The binder covered a mostly helical face of a carrier domain-containing protein from Burkholderiaceae, where a patch of leucines and isoleucines is bordered by acidic and basic side chains.

The target sequence was: MPGFGSIASPSSGVTYERKKTFTTMNELDTELASLIIGELDIADLKLEDVSADTPLYGDGFGLDSIDILEIALLVSRKYGVELRSDNPDNKTIFASLGSLAAYVAANRTR

The starting minibinder, 72 residues long, was: QSRRERERERYRLILEGFLRVAADDPALRRAVRRAYERHPAEDQVDRAFALYRLFSEEQIERALRIVRAARQ

Predicted starting complex, target first:
């Protein structure tokens, strides 16, 4: 049933995966995206252009190691999340907006 | 300008910012250079946490301000 097609895409298959910006991009996802875009001074990116699947580095937010360092500091301070430099999961945690937000949600103390 | 040139310029700016914070600590300056040399550029997360391990949060904040100002 291709009935929810707000985009009304043709039946040539799913033309695009559904963006999760409205129902699956929760308040924390949105808050983190706003922090990343605003506090890191990323002039080229708008909140409406990202989703939980948006990579933090590479073609998504386009962050480098210094940007990731700044995010780690922000997240540690704002949410009371402990980030260990030797955590083998750091690459997964920082892979996308949603993966970072999920980690914050699971580990925040404030 | 090429992608490679932009990446080298960012690398230089990043090192400069952290090396300024470590200006009076030769061991820390060597550790910063080693951290960037040990991790390939595609391992941005590993590079970040190699630096995160070496500096206090206040030092990181100071270095980030230097790097951000130089990028403009």
């Amino acid at each position: 049933m291709p009935g929810f097609g707000s985009i009304a895409s043709p039946s040539s298959g799913v033309t695009y995966e559904r963006k999760k910006t409205f129902t699956t991009m929760n308040e924390l996802d949105t808050e983190l995206a706003s922090l990343i875009i605003g506090e890191l001074d990323i002039a080229d990116l708008k909140l409406e252009d990202v989703s939980a699947d948006t990579p933090l580095y590479g073609d998504g937010f386009g962050l480098d190691s210094i940007d990731i360092l700044e995010i780690a500091l922000l997240v540690s301070r704002k949410y009371g999340v402990e980030l260990r430099s030797d955590n083998p999961d750091n690459k997964t945690i920082f892979a996308s907006l949603g993966s970072l937000a999920a980690y914050v949600a699971a580990n925040r103390t404030r | 300008q090429s992608r490679r040139e932009r990446e080298r310029e960012r690398y230089r700016l990043i090192l400069e910012g952290f090396l300024r914070v470590a200006a009076d600590d030769p061991a820390l300056r060597r550790a910063v250079r080693r951290a960037y040399e040990r991790h390939p550029a595609e391992d941005q997360v590993d590079r970040a946490f190699a630096l995160y391990r070496l500096f206090s949060e206040e030092q990181i904040e100071r270095a980030l301000r230097i790097v951000r100002a130089a990028r403009q």

All structures and effects on binding were computed with a model rather than measured. At the outset, binder F18, A48, Y52 and I60 gathered around target L69, while binder V45 and F49 lay against the region of target N90. Salt bridges ran around the edge, to target D64, D67, E70, R77 and K91. Each design added one edit to the incumbent, the best design so far, and only a predicted improvement was carried forward.

Once Q72K was introduced, the binder was predicted to be neither tighter nor weaker. Neither glutamine nor lysine made a lasting contact from this C-terminal position, so the added charge presumably had no partner on the target.

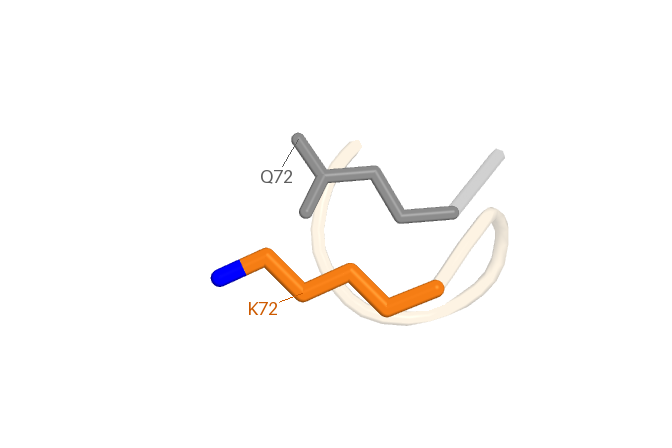
Q72K, with the old binder laid onto the new pose, the old side chain gray and the new one orange; target residues, blue in close-ups, are too distant to be drawn here. In every panel, a dashed line is a polar contact in that particular model; some don't hold up in repeat predictions, and the text doesn't count them.

Bearing the I60M substitution, the binder held the target with about the same predicted strength. Isoleucine, in helix 4, rested against target L69, and methionine reached target L73 as well. Meanwhile binder F49 lost touch with target A72. One hydrophobic side chain apparently served as well as the other.

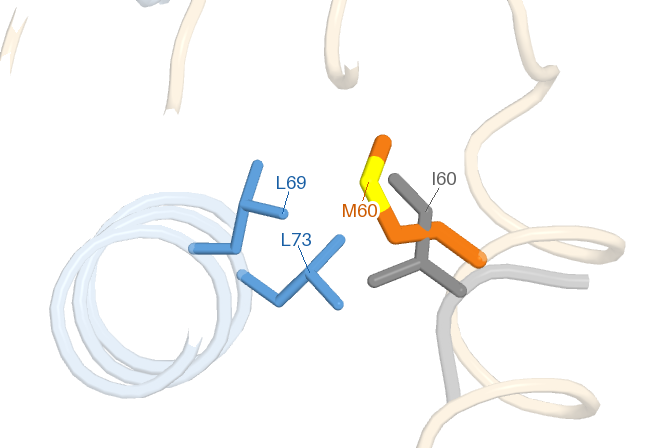
I60M with target L69 and L73.

Modelling of Q72N placed it level with the incumbent. Asparagine, like the glutamine it replaced, found no steady partner at the end of the chain. Changes elsewhere, including a new hydrogen bond from binder Q44 to target S65, brought no net advantage.

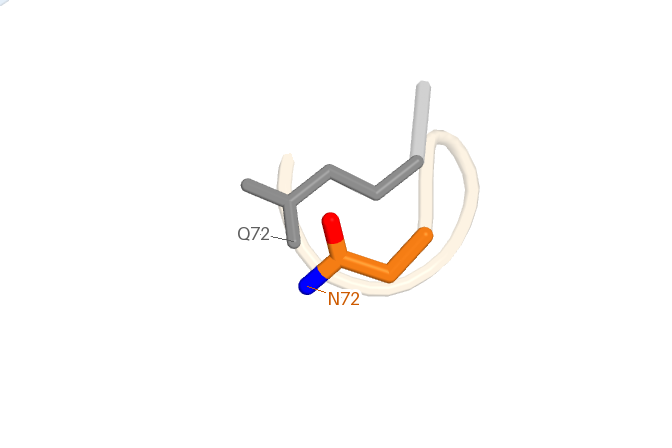
Q72N, with the old binder laid onto the new pose and no target residue near enough to draw.

With A48R, interaction with the target was predicted to be disfavoured. This helix 3 alanine had nestled against target S65, I68 and L69, and with arginine there the binder could not be placed reliably. A snug, largely hydrophobic site that suited a methyl group probably had no room for a long, charged side chain.

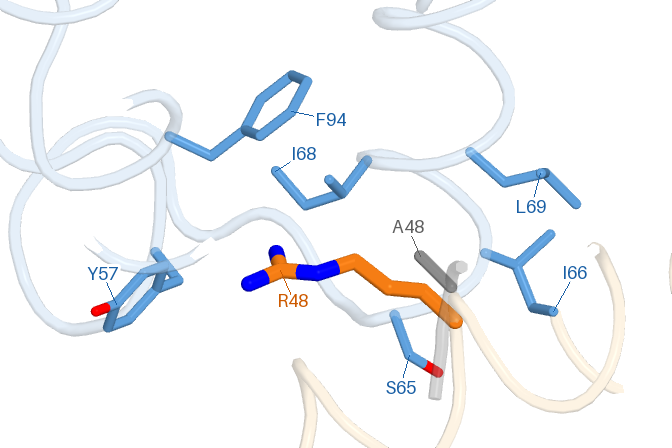
A48R with target Y57, S65, I66, I68, L69 and F94.

According to the prediction, F49M made the binder better at holding the target, and this design became the incumbent. The phenylalanine in helix 3 had touched target A72, S85, N90 and F94, whereas methionine kept only S85 and N90. Binder Y52 gained contact with target L83, and binder D43 lost its salt bridge to target K91. The flexible methionine may have let the helix settle more comfortably, though the contacts alone did not explain the gain.

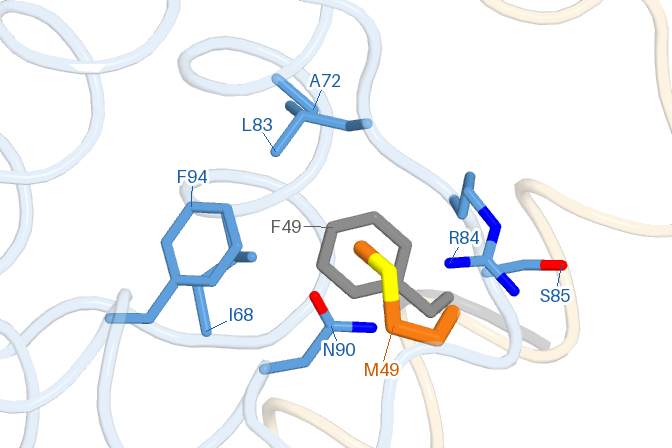
F49M with target I68, A72, L83, R84, S85, N90 and F94.

Once V67Y was added to the F49M incumbent, predicted binding became neither tighter nor weaker. Valine in helix 4 had leaned on target I66, while tyrosine found no stable contact. Some packing on target L69 also went, but binder E57 gained a salt bridge to target R77, so losses and gains may have cancelled.

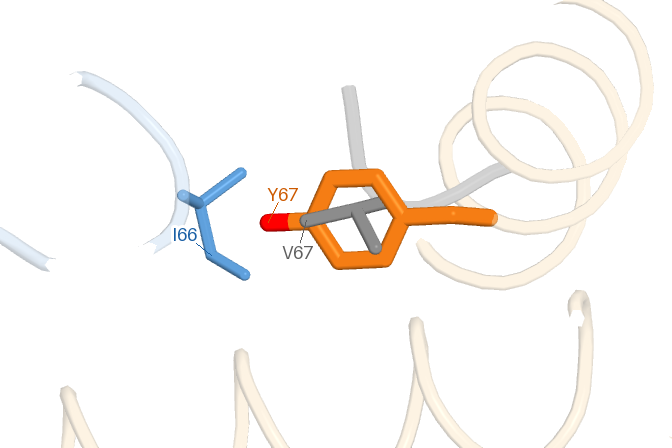
V67Y with target I66.

Bearing E57D, the binder was expected to bind far less strongly. Glutamate in helix 4 had lain against target L73 and hydrogen-bonded to target S76, and the aspartate design gave no trustworthy arrangement of the complex. Aspartate keeps the charge but is a methylene shorter, which suggested that reach mattered here.

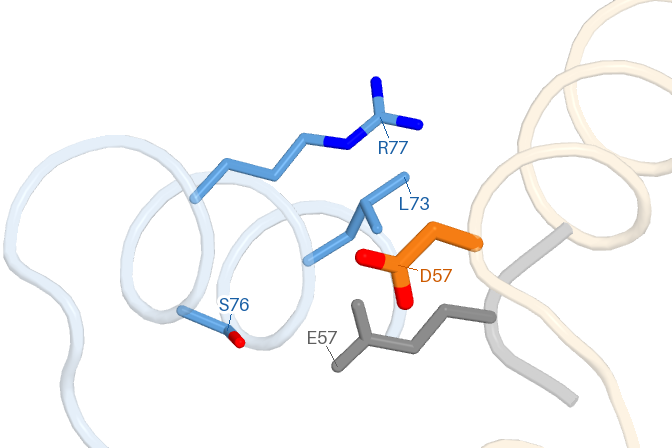
E57D with target L73, S76 and R77.

The calculation put R47A below the incumbent. Arginine and alanine alike only grazed target S65 from helix 3. Binder I60 lost its contact with target L69, but nothing at the edited position itself accounted for the decline.

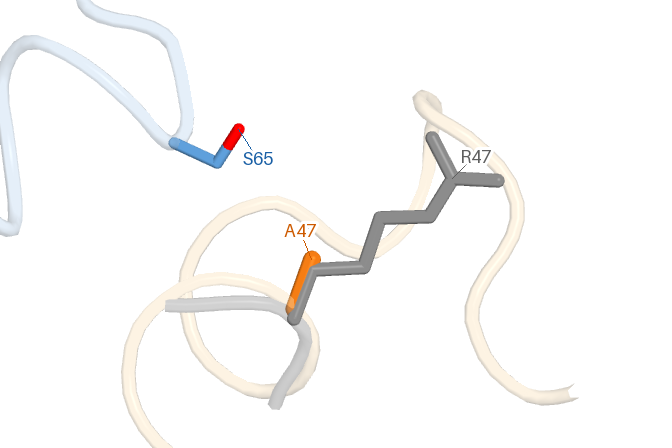
R47A with target S65.

In the E57G design, the modelled interaction with the target was disfavoured. Glycine gave up the hydrogen bond to target S76 and only brushed target L73 and R77, while binder L64 came away from target L69. As with aspartate, the lost reach of the glutamate was a likely cause, and glycine may also have loosened the helix.

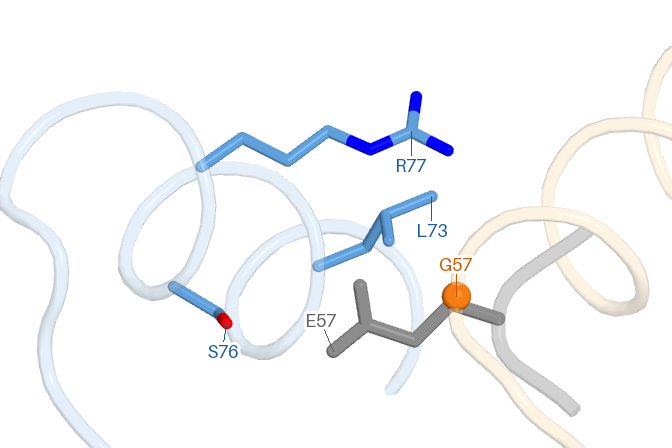
E57G with target L73, S76 and R77.

By the prediction, Q44N made the binder no better or worse at holding the target. Asparagine, early in helix 3, still sat against target D64 and S65, but lacked the hydrogen bond that glutamine had made to the S65 backbone. That bond seemed to contribute little, perhaps because water could take its place.

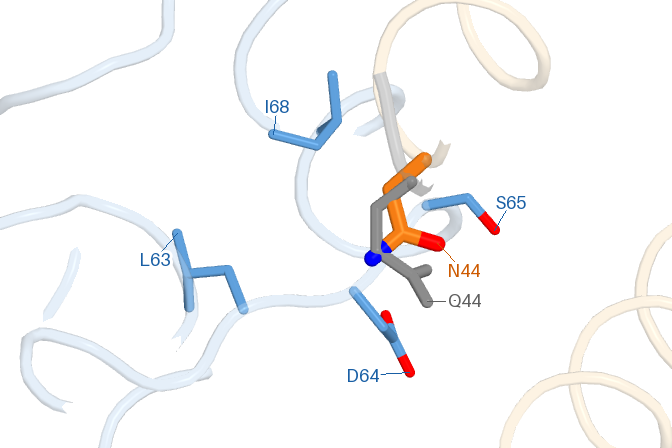
Q44N with target L63, D64, S65 and I68.

Once E61Q was introduced, the design became a weaker binder in the model. The helix 4 glutamate had formed a salt bridge with target R77, whereas glutamine made only glancing contact with target L73 and R77. Binder L64 also lost its contact with target L69. Since glutamate and glutamine are almost the same size, the missing negative charge was the likeliest explanation.

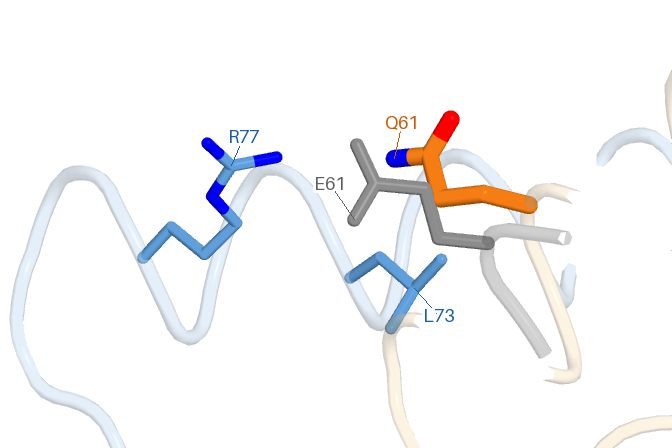
E61Q with target L73 and R77.

Carrying R47N, the binder had essentially unchanged predicted strength. Asparagine skimmed target S65 just as arginine had. The positive charge therefore looked dispensable, and the earlier decline with alanine might have reflected a preference for a polar side chain, though the contacts at this position did not distinguish the three.

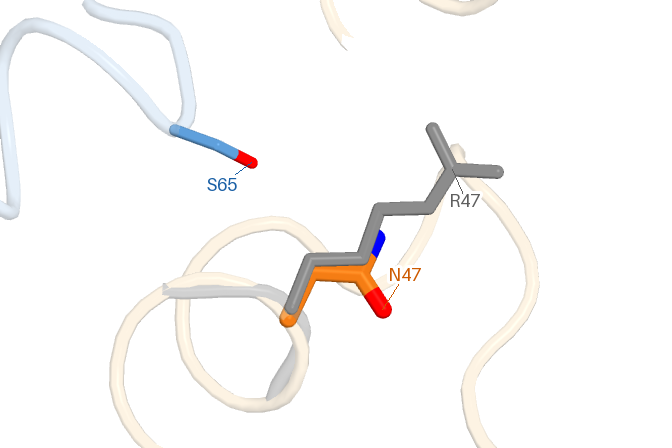
R47N with target S65.

Modelling placed Y52F below the incumbent. From helix 3, phenylalanine met the same target residues as tyrosine, L69, A72 and L83. Elsewhere, binder D43 regained its salt bridge to target K91 and binder L64 parted from target L69. The hydroxyl appeared to matter, but it had no hydrogen bond to the target that would say why.

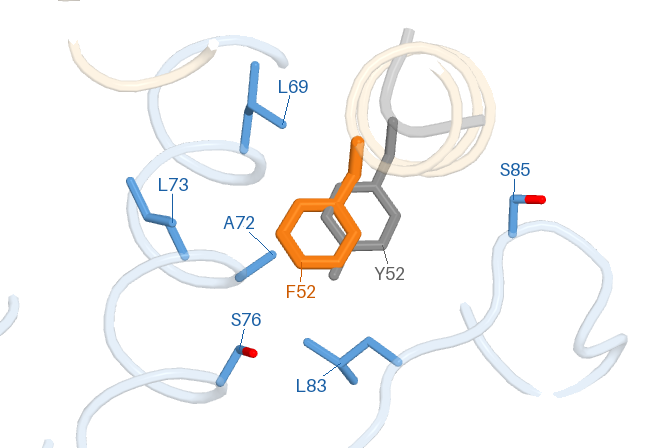
Y52F with target L69, A72, L73, S76, L83 and S85.

With Y11F, the computed interaction was largely unaffected. This helix 1 tyrosine had no persistent contact with the target, and phenylalanine scarcely reached target S65. Binder I60 slipped off target L73 at no evident cost. Out at the margin of the interface, this hydroxyl seemed expendable.

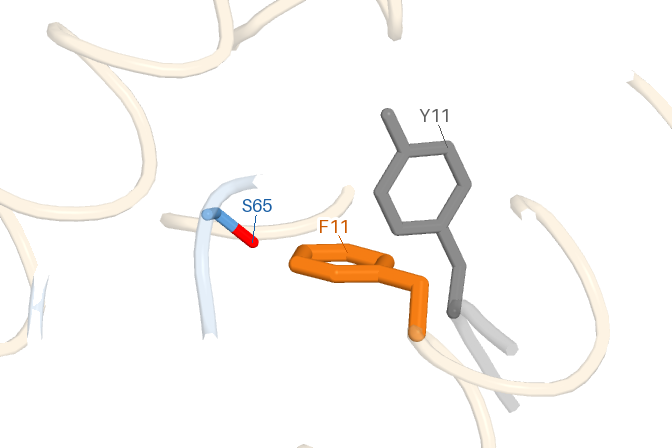
Y11F with target S65.

According to the prediction, I60D made the binder far worse at holding the target. In the incumbent, isoleucine covered target L69 and L73, and with aspartate the model found no convincing way to dock the binder. Burying a carboxylate against leucines is costly, which would explain why this position accepted methionine and not aspartate.

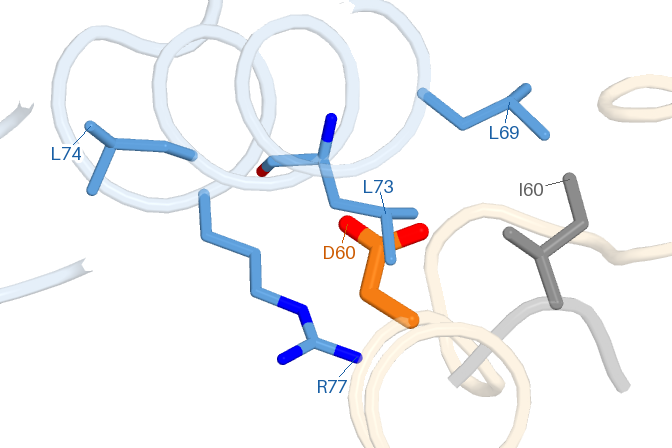
I60D, laid onto the earlier design's pose, with target L69, L73, L74 and R77.

Once Y52E was made, predicted binding became far weaker. The tyrosine had lain across target L69, A72 and L83, and the glutamate design had no dependable binding mode. The edit removed a broad ring and offered a charge to a nonpolar surface, and both probably hurt.

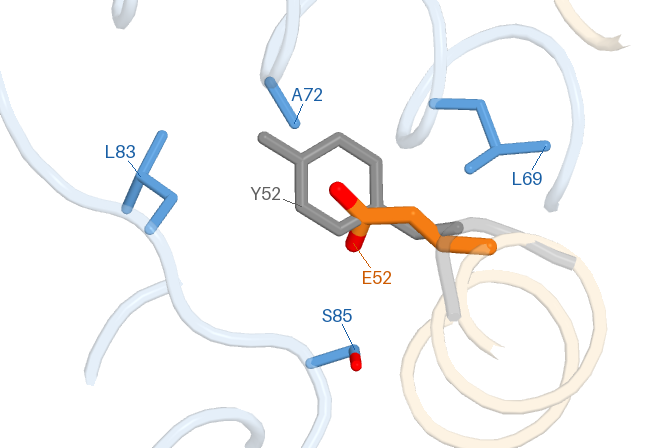
Y52E with target L69, A72, L83 and S85.

Bearing Y52R, the binder was predicted to bind less strongly. Arginine kept the contacts with target L69 and L83 and added a hydrogen bond to the L83 backbone, but lost target A72. Its long aliphatic stem could plausibly stand in for part of the ring, as the shorter glutamate could not, without matching tyrosine.

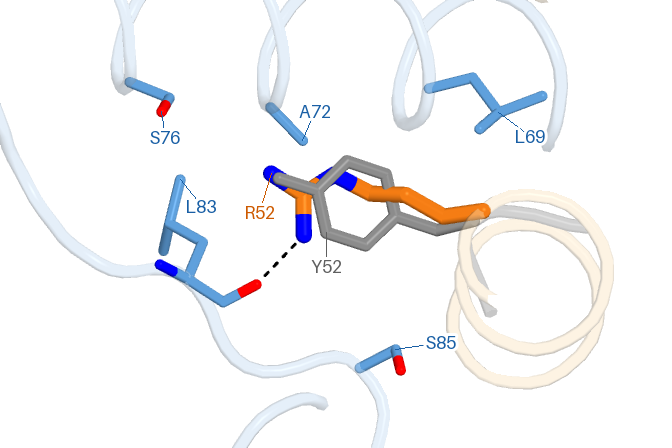
Y52R with target L69, A72, S76, L83 and S85.

The calculation put L64I far above the incumbent, and the edit was kept. Leucine in helix 4 had touched target I66, L69 and E70, and isoleucine retained only I66 and E70. Elsewhere, binder Y11 and I14 closed onto target D64 and binder Y52 reached target S85, while binder R10 stopped packing against target D64 and binder E57 lost its hydrogen bond to target S76. Moving the side chain's branch nearer the backbone may have reseated the helices, since the local contacts did not explain so large a gain.

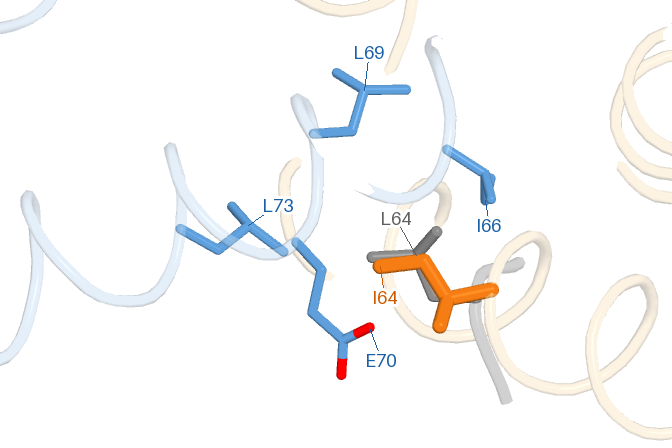
L64I with target I66, L69, E70 and L73.

The best design overall combined F49M and L64I. It was predicted to bind far better than the starting design, and its interface was modelled with confidence.

Its sequence was: QSRRERERERYRLILEGFLRVAADDPALRRAVRRAYERHPAEDQVDRAMALYRLFSEEQIERAIRIVRAARQ

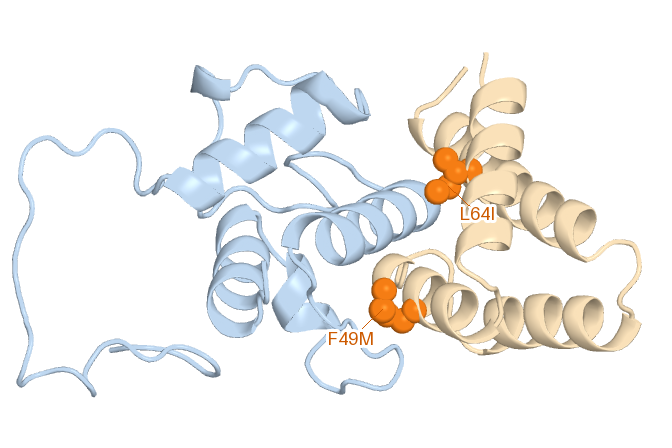
The whole final complex, with the target pale blue, the binder pale orange and the side chains changed by F49M and L64I as orange spheres.

Taken together, the predictions favoured a binder that covered target I66, L69 and L73 with closely fitted, largely hydrophobic side chains, supplied by binder I14, F18, A48, L51, Y52, I60, I64 and V67. They preferred a small alanine at binder position 48, tyrosine at 52, and isoleucine or methionine at 60. Both gains came from changes in hydrophobic shape, with methionine at 49, beside target S85, N90 and F94, and isoleucine at 64, against target I66 and E70.

At the rim, the model favoured glutamates at binder positions 57 and 61, facing target R77. Salt bridges to target D64, E70 and K91 completed the final interface, though the binder residues making them were never edited. Binder positions 11, 44, 67 and 72 tolerated what was tried, and 47 accepted asparagine but not alanine. The changes to avoid, by these predictions, were putting a charged side chain at 48, 52 or 60, removing the hydroxyl at 52, shortening the glutamate at 57 and neutralising the one at 61.